The site on this actinomycete protein, an Activator of Hsp90 ATPase homologue 1/2-like C-terminal domain-containing protein, posed a mixed chemical problem: aromatic and aliphatic side chains lay among many acidic ones. A binder had to cover the greasy surface while leaving the carboxylates solvated or paired.

Target sequence: MSAPREIVLRKEFPDPVDDVWSAVTDSERLGRWFGTYTGRGRVGGTVEFTVTGEVDAGGEVAQPVTVTIHECDAPRRLVVDIPEDATRSWRVAVDIEPAGEGAVLVFTQAVLEGMDGADIAAGWRWYLDRLEASLHDAEMPQWAAYAPS

Starting 64-residue minibinder: QIREGWYFILKELGKGDDGYYYMVVAPMDNPKDVVHVRVKEEDVEEAFRKRSSPFPAKLKVEIL

Predicted starting complex, target first:
Amino acid sequence: MSAPREIVLRKEFPDPVDDVWSAVTDSERLGRWFGTYTGRGRVGGTVEFTVTGEVDAGGEVAQPVTVTIHECDAPRRLVVDIPEDATRSWRVAVDIEPAGEGAVLVFTQAVLEGMDGADIAAGWRWYLDRLEASLHDAEMPQWAAYAPS
Amino acid sequence: QIREGWYFILKELGKGDDGYYYMVVAPMDNPKDVVHVRVKEEDVEEAFRKRSSPFPAKLKVEIL
Repeated sequence: MSAPREIVLRKEFPDPVDDVWSAVTDSERLGRWFGTYTGRGRVGGTVEFTVTGEVDAGGEVAQPVTVTIHECDAPRRLVVDIPEDATRSWRVAVDIEPAGEGAVLVFTQAVLEGMDGADIAAGWRWYLDRLEASLHDAEMPQWAAYAPS
Repeated sequence: QIREGWYFILKELGKGDDGYYYMVVAPMDNPKDVVHVRVKEEDVEEAFRKRSSPFPAKLKVEIL
């Protein structure tokens, strides 16, 4: 296997840093584009995260996952671990920097052995474009435009 | 009935003795149409080997 890889995605927002941060860290706002969580989001602790976006009809809810918070330096940096299996997790980092009156979000994730980094990057591009749509009450991008062939 | 498409896996109900995983999924082309399905073990393992949640998976499902 080759050396571990990272994906790094950058997205510019016309919105201020605090607005972008809130869209990532406030459970109700996060739920507009990704999912919601319960629990206190303190460093060293966990939250229970549930994908909620497009699938809230019929009384069926996604099975929650436990996310560990490693860093939370509001409003600039969030680092979490998402469990892969009983012994592995993957680390996700979100950095938000001011850019004029707006912001730049930098998303970083390690690519675990056996994973397809290009497919993972496409999936996160889809979610980040949904984040932007949620901030502007715009039409949500369709998965079909991002799905691998 | 058998359908192939992109699905969110909402719940994993378990692996049967019959070579299938049983799960609750939402199709990406109509996410409110939540269905209970079974999927051949080999298809699930291949999809998860390449990547894992929180993204949709391409699955060939049998609707229950």

All structures and outcomes here were predicted by a model, and binding was never measured. A script chose each round's mutations and applied them to the running best. Mutated residues are always the binder's, and the partners they touch are the target's.

## Round 1: Trp6, Leu10 and Arg49

The run began with Trp6Tyr, Leu10Gln and Arg49Gln. Trp6 had rested on target Trp143, Ala147 and Pro148, Leu10 had covered Val55 and Ala62 while pairing backbones with Gln63, and Arg49 had grazed Gly114 and Met115. The combination was computed to be unfavorable. No reliable pose emerged, though reduced hydrophobic surface on the binder's first strand was a plausible cause.

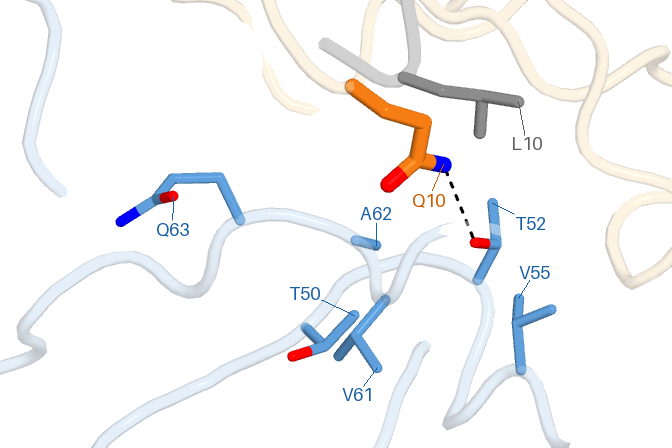
Leu10Gln near target Val55, Ala62 and Gln63, with the old side chain gray, the new one orange and target residues blue. Each close-up shows one of several predicted models, with close polar atoms joined by dashes; the text goes by what most predictions agree on, which may be fewer bonds.

## Round 2: Arg51

Arg51Glu reversed the charge of a loop residue lying against target Asp119 and Trp143. The predicted loss was large. The binder could not be placed with confidence, perhaps because the new carboxylate was repelled by Asp119.

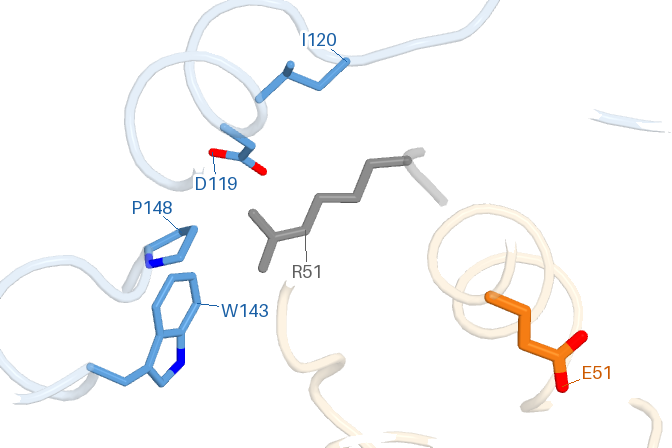
Arg51Glu laid onto the earlier pose, beside target Asp119 and Trp143.

## Round 3: Leu10 and Val24

Leu10Ile altered the side chain over target Val55 and Ala62, and Val24Leu enlarged one that just reached Glu60. The modelled interaction held steady. Ile10 kept Val55 and the Gln63 backbone bond but lost Ala62, and binder Ala26 left Val55. Leu24 settled against Glu60, possibly compensating.

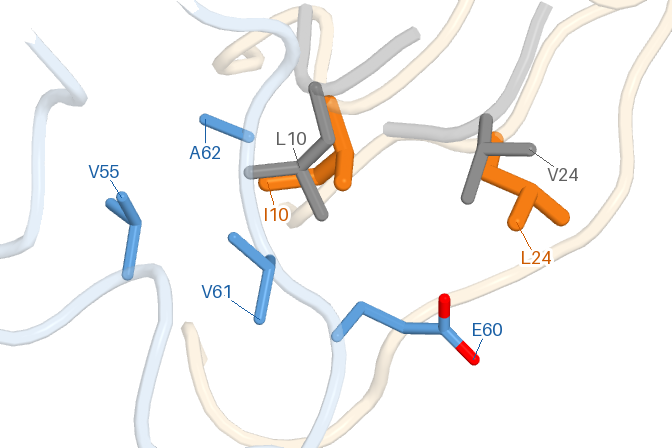
Leu10Ile and Val24Leu with target Val55, Glu60 and Ala62.

## Round 4: Lys32, Arg49 and Arg51

Lys32Arg and Arg49Glu changed residues that skimmed target Ala57 and Gly114, respectively, while Arg51Gly removed the side chain on Asp119 and Trp143. Predicted binding was essentially unchanged. Binder Phe55 gained target Trp90, and binder Lys50 lost its backbone bond to Asp116. Arg51 thus appeared dispensable here, suggesting that glutamate itself had been the trouble in round 2.

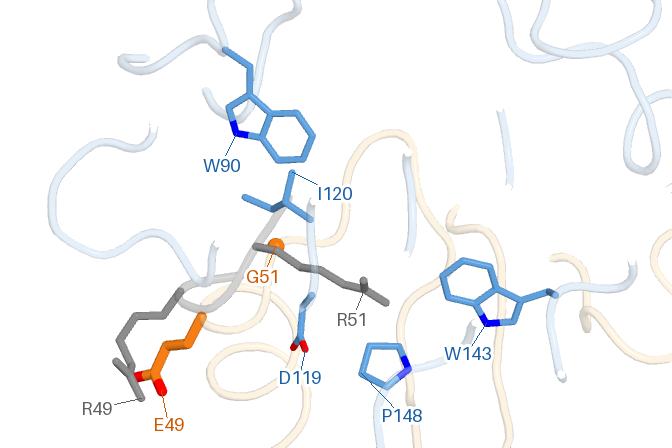
Arg51Gly and Arg49Glu with target Trp90, Asp119 and Trp143.

## Round 5: Pro56

With the starting design still the running best, Pro56Tyr replaced a fourth-strand proline that sat on target Trp126 and Trp143. This brought a predicted gain and was carried forward. Tyr56 lay against Trp143 in a shifted pose, with binder Arg51 moving from target Asp119 to Glu84 and binder Lys11 leaning on Glu60 and Gln63. A larger side chain, or a backbone better suited to a strand, may have allowed this reseating.

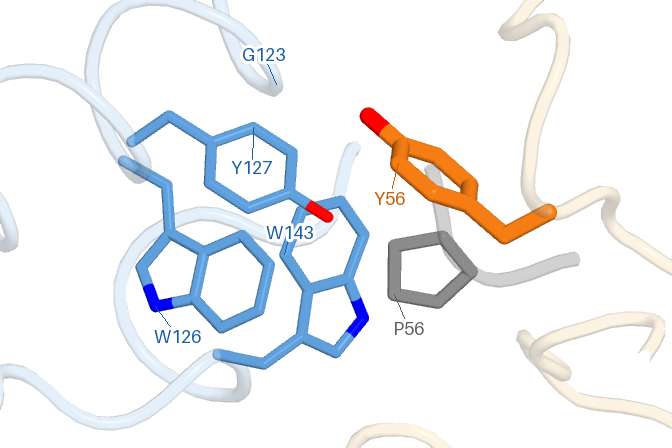
Pro56Tyr with target Trp126, Tyr127 and Trp143.

## Round 6: Phe48

Phe48Trp enlarged a helix residue in glancing contact with target Glu84. By the model, binding was about as likely as before. Trp48 found no lasting partner, so the extra ring surface presumably went unused.

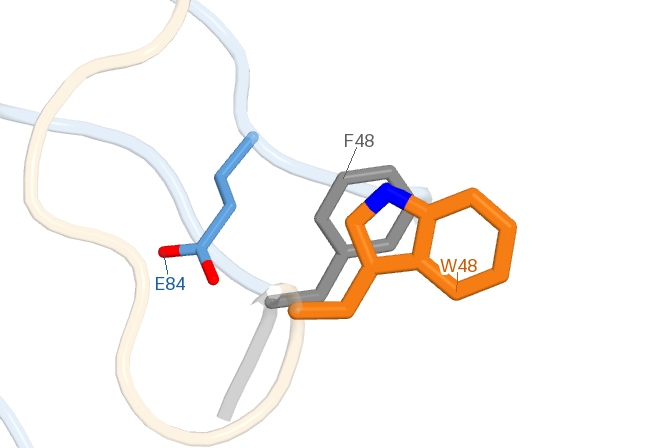
Phe48Trp beside target Glu84.

## Round 7: Lys50 and Ser52

Lys50Trp and Ser52Tyr put aromatics into a binder loop, where Lys50 had brushed target Gly114 through Asp116 and Ser52 had brushed Trp90, Asp119 and Ile120. The variant was expected to be a weaker binder. Both rings made only marginal contact, apparently adding bulk without useful burial.

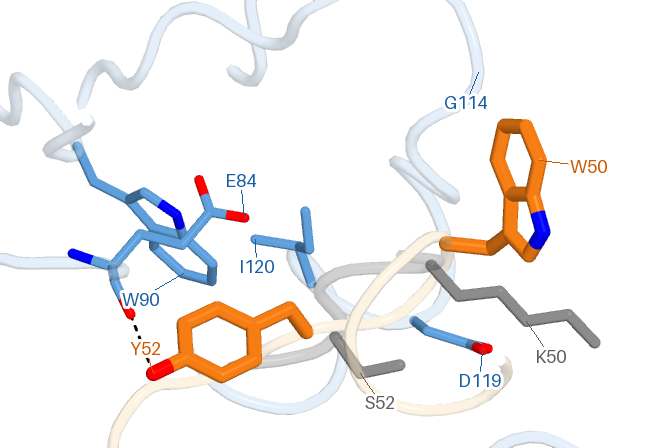
Ser52Tyr and Lys50Trp with target Trp90, Gly114 and Ile120.

## Round 8: Phe8, Glu12 and Asp29

Phe8Leu, Glu12Met and Asp29Gly came together. Phe8 had covered target Val55 and Trp126, the Glu12 backbone had hydrogen-bonded to Gln63, and Asp29 had grazed Trp143. The modelled interaction became much weaker. Without a trustworthy pose, the contacts could not explain the drop or single out a mutation.

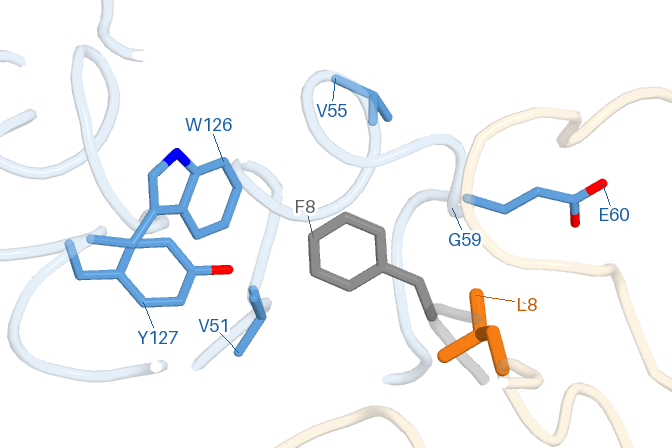
Phe8Leu with target Val51, Val55 and Trp126.

## Round 9: Lys58

Lys58Gln neutralized a residue that scarcely reached target Ser149. It was computed to be neutral. Gln58 had no steady partner, as would suit a peripheral position. Elsewhere, binder Ser52 gained contact with Asp119 while binder Arg51 lost its salt bridge to Glu84.

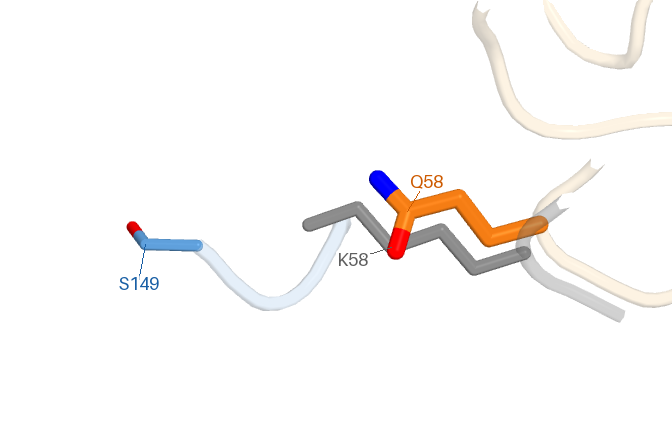
Lys58Gln beside target Ser149.

## Round 10: Leu10

Leu10Phe placed a ring where leucine had touched target Val55, Glu60 and Ala62. Neither gain nor loss was predicted. Phe10 retained only Ala62 and the backbone bond to Gln63, hinting that the main chain mattered more here than side-chain shape.

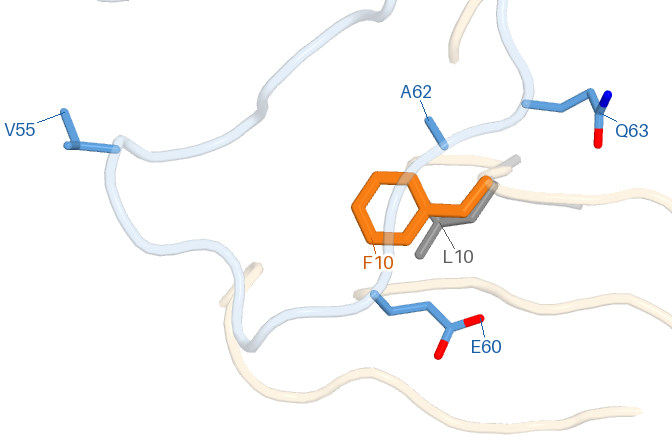
Leu10Phe with target Val55, Glu60, Ala62 and Gln63.

## Round 11: Ser52 and Ser53

Ser52Tyr and Ser53Leu replaced two serines that lightly touched target Trp90, with Ser52 also near Asp119 and Ile120. The pair was computed to be unfavorable. Yet Tyr52 hydrogen-bonded to Asp119 and Leu53 lay against Trp124 and Tyr127, so the contacts did not explain the result. Tyr52 was shared with round 7 and may have been too bulky.

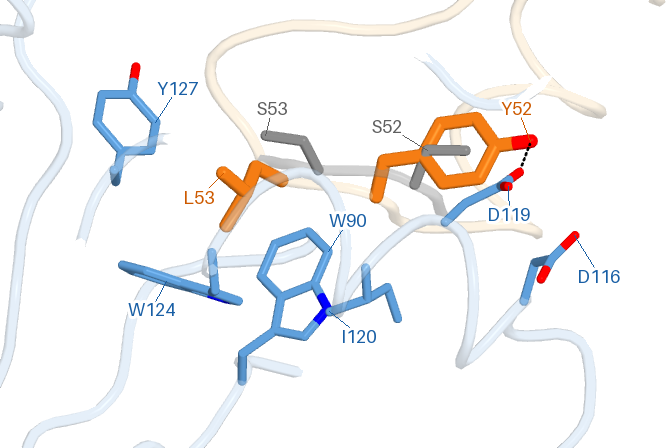
Ser52Tyr and Ser53Leu with target Trp90, Asp119, Trp124 and Tyr127.

## Round 12: Phe8, Asp43 and Pro54

Next came Phe8Arg, Asp43Glu and Pro54Arg. Phe8 had rested on target Val55 and Trp126, Pro54 on Ile82 and Trp90, and Asp43 had no regular partner. Expected binding stayed about level. Arg8 hydrogen-bonded to Tyr127, while Arg54 kept Ile82 and bonded to the Pro83 backbone, so polar contacts may have offset lost packing.

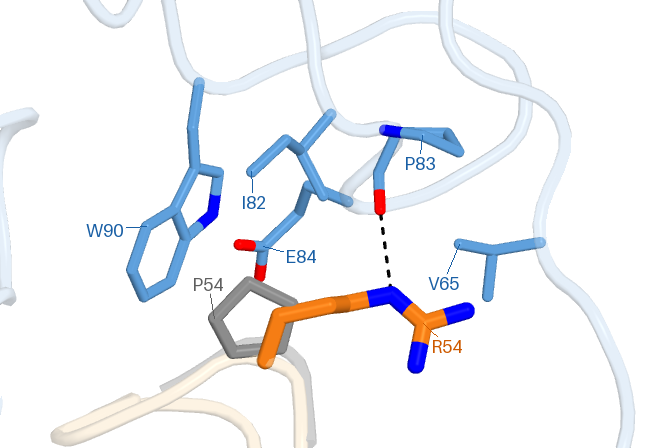
Pro54Arg with target Ile82, Pro83 and Trp90.

## Round 13: Phe8, Val35 and Ser52

Phe8Met replaced the ring on target Val55 and Trp126, Val35Arg changed a residue without steady contact, and Ser52Ala removed a hydroxyl near Trp90, Asp119 and Ile120. The design was expected to be a stronger binder and became the running best. Met8 reached Val51 and Ala52 fitted against Asp119, while Arg35 remained unengaged. Closer fit or added positive charge could have helped, but none of the mutations was isolated.

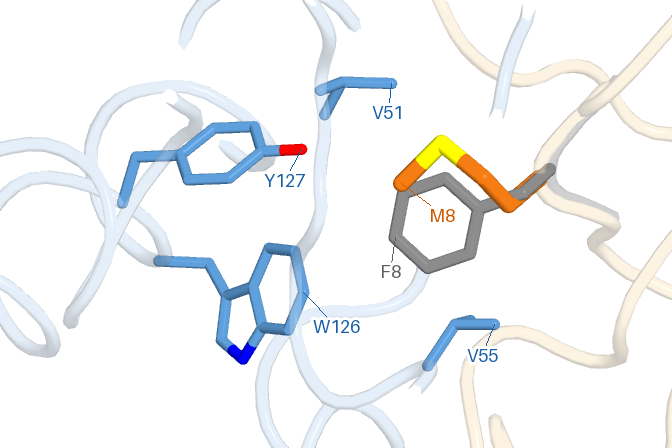
Phe8Met with target Val51, Val55 and Trp126.

## Round 14: Glu12, Pro31 and Phe55

This round combined Glu12Ala, Pro31Ala and Phe55Leu. The Glu12 backbone had bonded to target Gln63, Pro31 had touched Glu54, and Phe55 had nestled among Phe34, Phe49, Val51 and Ile82. By the model, the variant was far less likely to bind. Its placement was uncertain; leucine may have underfilled the hydrophobic pocket, although the other mutations could also have contributed.

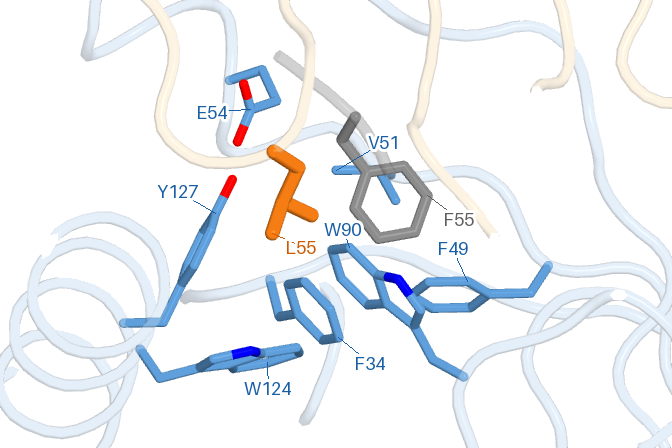
Phe55Leu with target Phe34, Phe49 and Val51.

## Round 15: Glu12

Glu12Tyr changed only the residue whose backbone bonded to target Gln63. The result was a predicted loss. That bond survived, though binder Arg51 lost one to the Glu84 backbone. The local contacts offered no explanation, but replacing Glu12 may also have cost something in rounds 8 and 14.

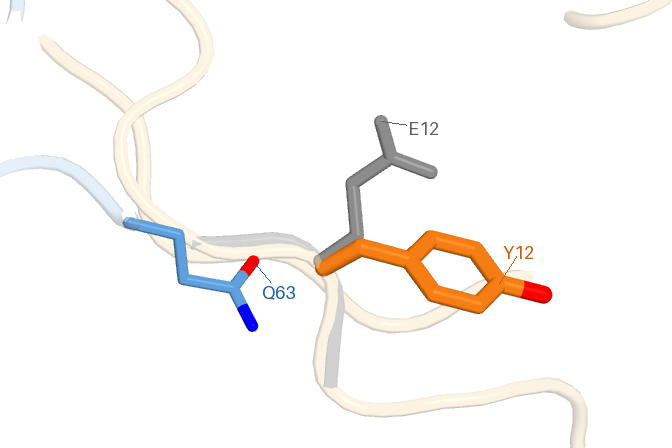
Glu12Tyr beside target Gln63.

## Round 16: Leu10 and Tyr56

Leu10Lys put a charge over target Val55 and Ala62, and Tyr56Leu removed the ring on Trp143. The modelled interaction was about as strong as before. Lys10 kept the Gln63 pairing and bonded to the Val55 and Glu60 backbones, while Leu56 touched Trp126 and Trp143. Losses elsewhere, including binder Ala52 leaving Asp119, may have cancelled these additions.

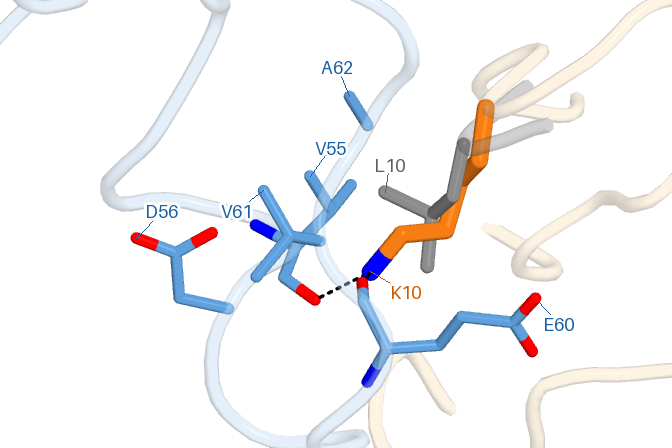
Leu10Lys with target Val55, Glu60, Val61 and Ala62.

## Round 17: Phe48 and Tyr56

Phe48Arg replaced the ring that skimmed target Glu84, and Tyr56Phe took the hydroxyl off the ring on Trp143. The pair was computed to be favorable and was kept. Arg48 formed salt bridges with Glu84 and Asp85, and its backbone bonded to target Arg88 despite their neighboring positive charges. Phe56 met Trp126, Tyr127 and Trp143. Charge pairing and fuller aromatic packing were both plausible causes.

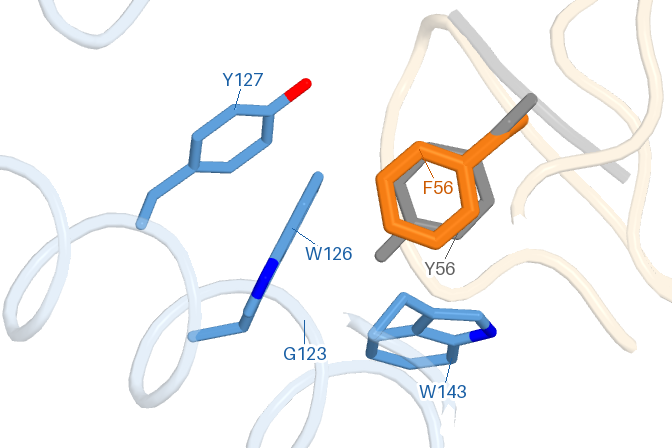
Tyr56Phe with target Trp126, Tyr127 and Trp143.

## Round 18: Trp6 and Arg48

Trp6Ala removed the indole on target Trp143, Ala147 and Pro148, and Arg48Trp replaced the partner of Glu84 and Asp85. A large predicted loss followed. Ala6 hardly reached Trp143 and Trp48 only grazed Glu84, so lost packing, lost salt bridges or both were probably responsible.

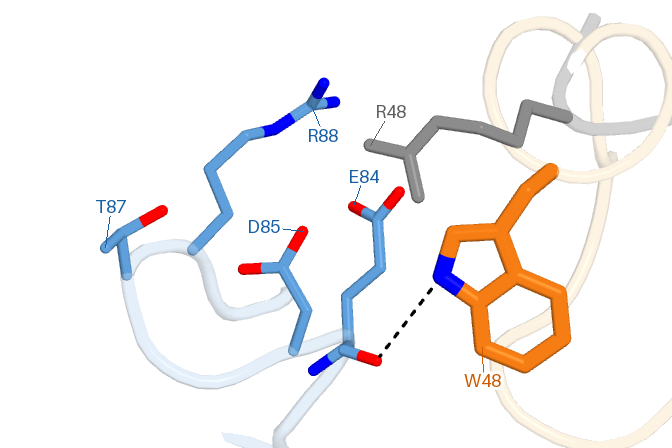
Arg48Trp with target Glu84, Asp85 and Arg88.

## What the predictions favored

The best design came from round 17. It carried Phe8Met, Val35Arg, Phe48Arg, Ser52Ala and Pro56Phe, had a confidently modelled interface, and was expected to be a much stronger binder than the start.

Final sequence: QIREGWYMILKELGKGDDGYYYMVVAPMDNPKDVRHVRVKEEDVEEARRKRASPFFAKLKVEIL

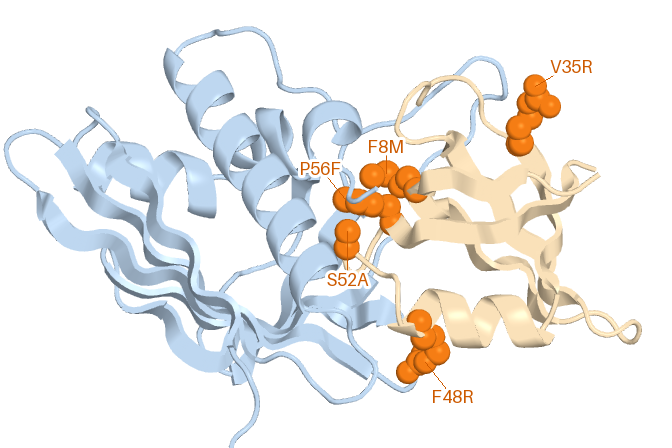
The final complex, with the target pale blue, the binder pale orange and side chains that differ from the start as orange spheres.

The predictions favored a hydrophobic center, with binder Phe55 among target Phe34, Phe49, Val51, Val65 and Ile82, and binder Trp6, Met28 and Phe56 gathered around target Trp143. At the acidic rim they favored positive partners: binder Arg48 and Arg51 for Glu84, Arg48 also for Asp85, and Lys11 for Glu60. Binder position 52 seemed best kept small, position 8 accommodated methionine, and position 10 accepted varied side chains while its backbone paired with target Gln63.

The model argued against glutamate at binder position 51, proline at 56 and replacing Glu12. On the less direct evidence of combined mutations, it also disfavored tyrosine at 52 and shrinking Trp6 or Phe55.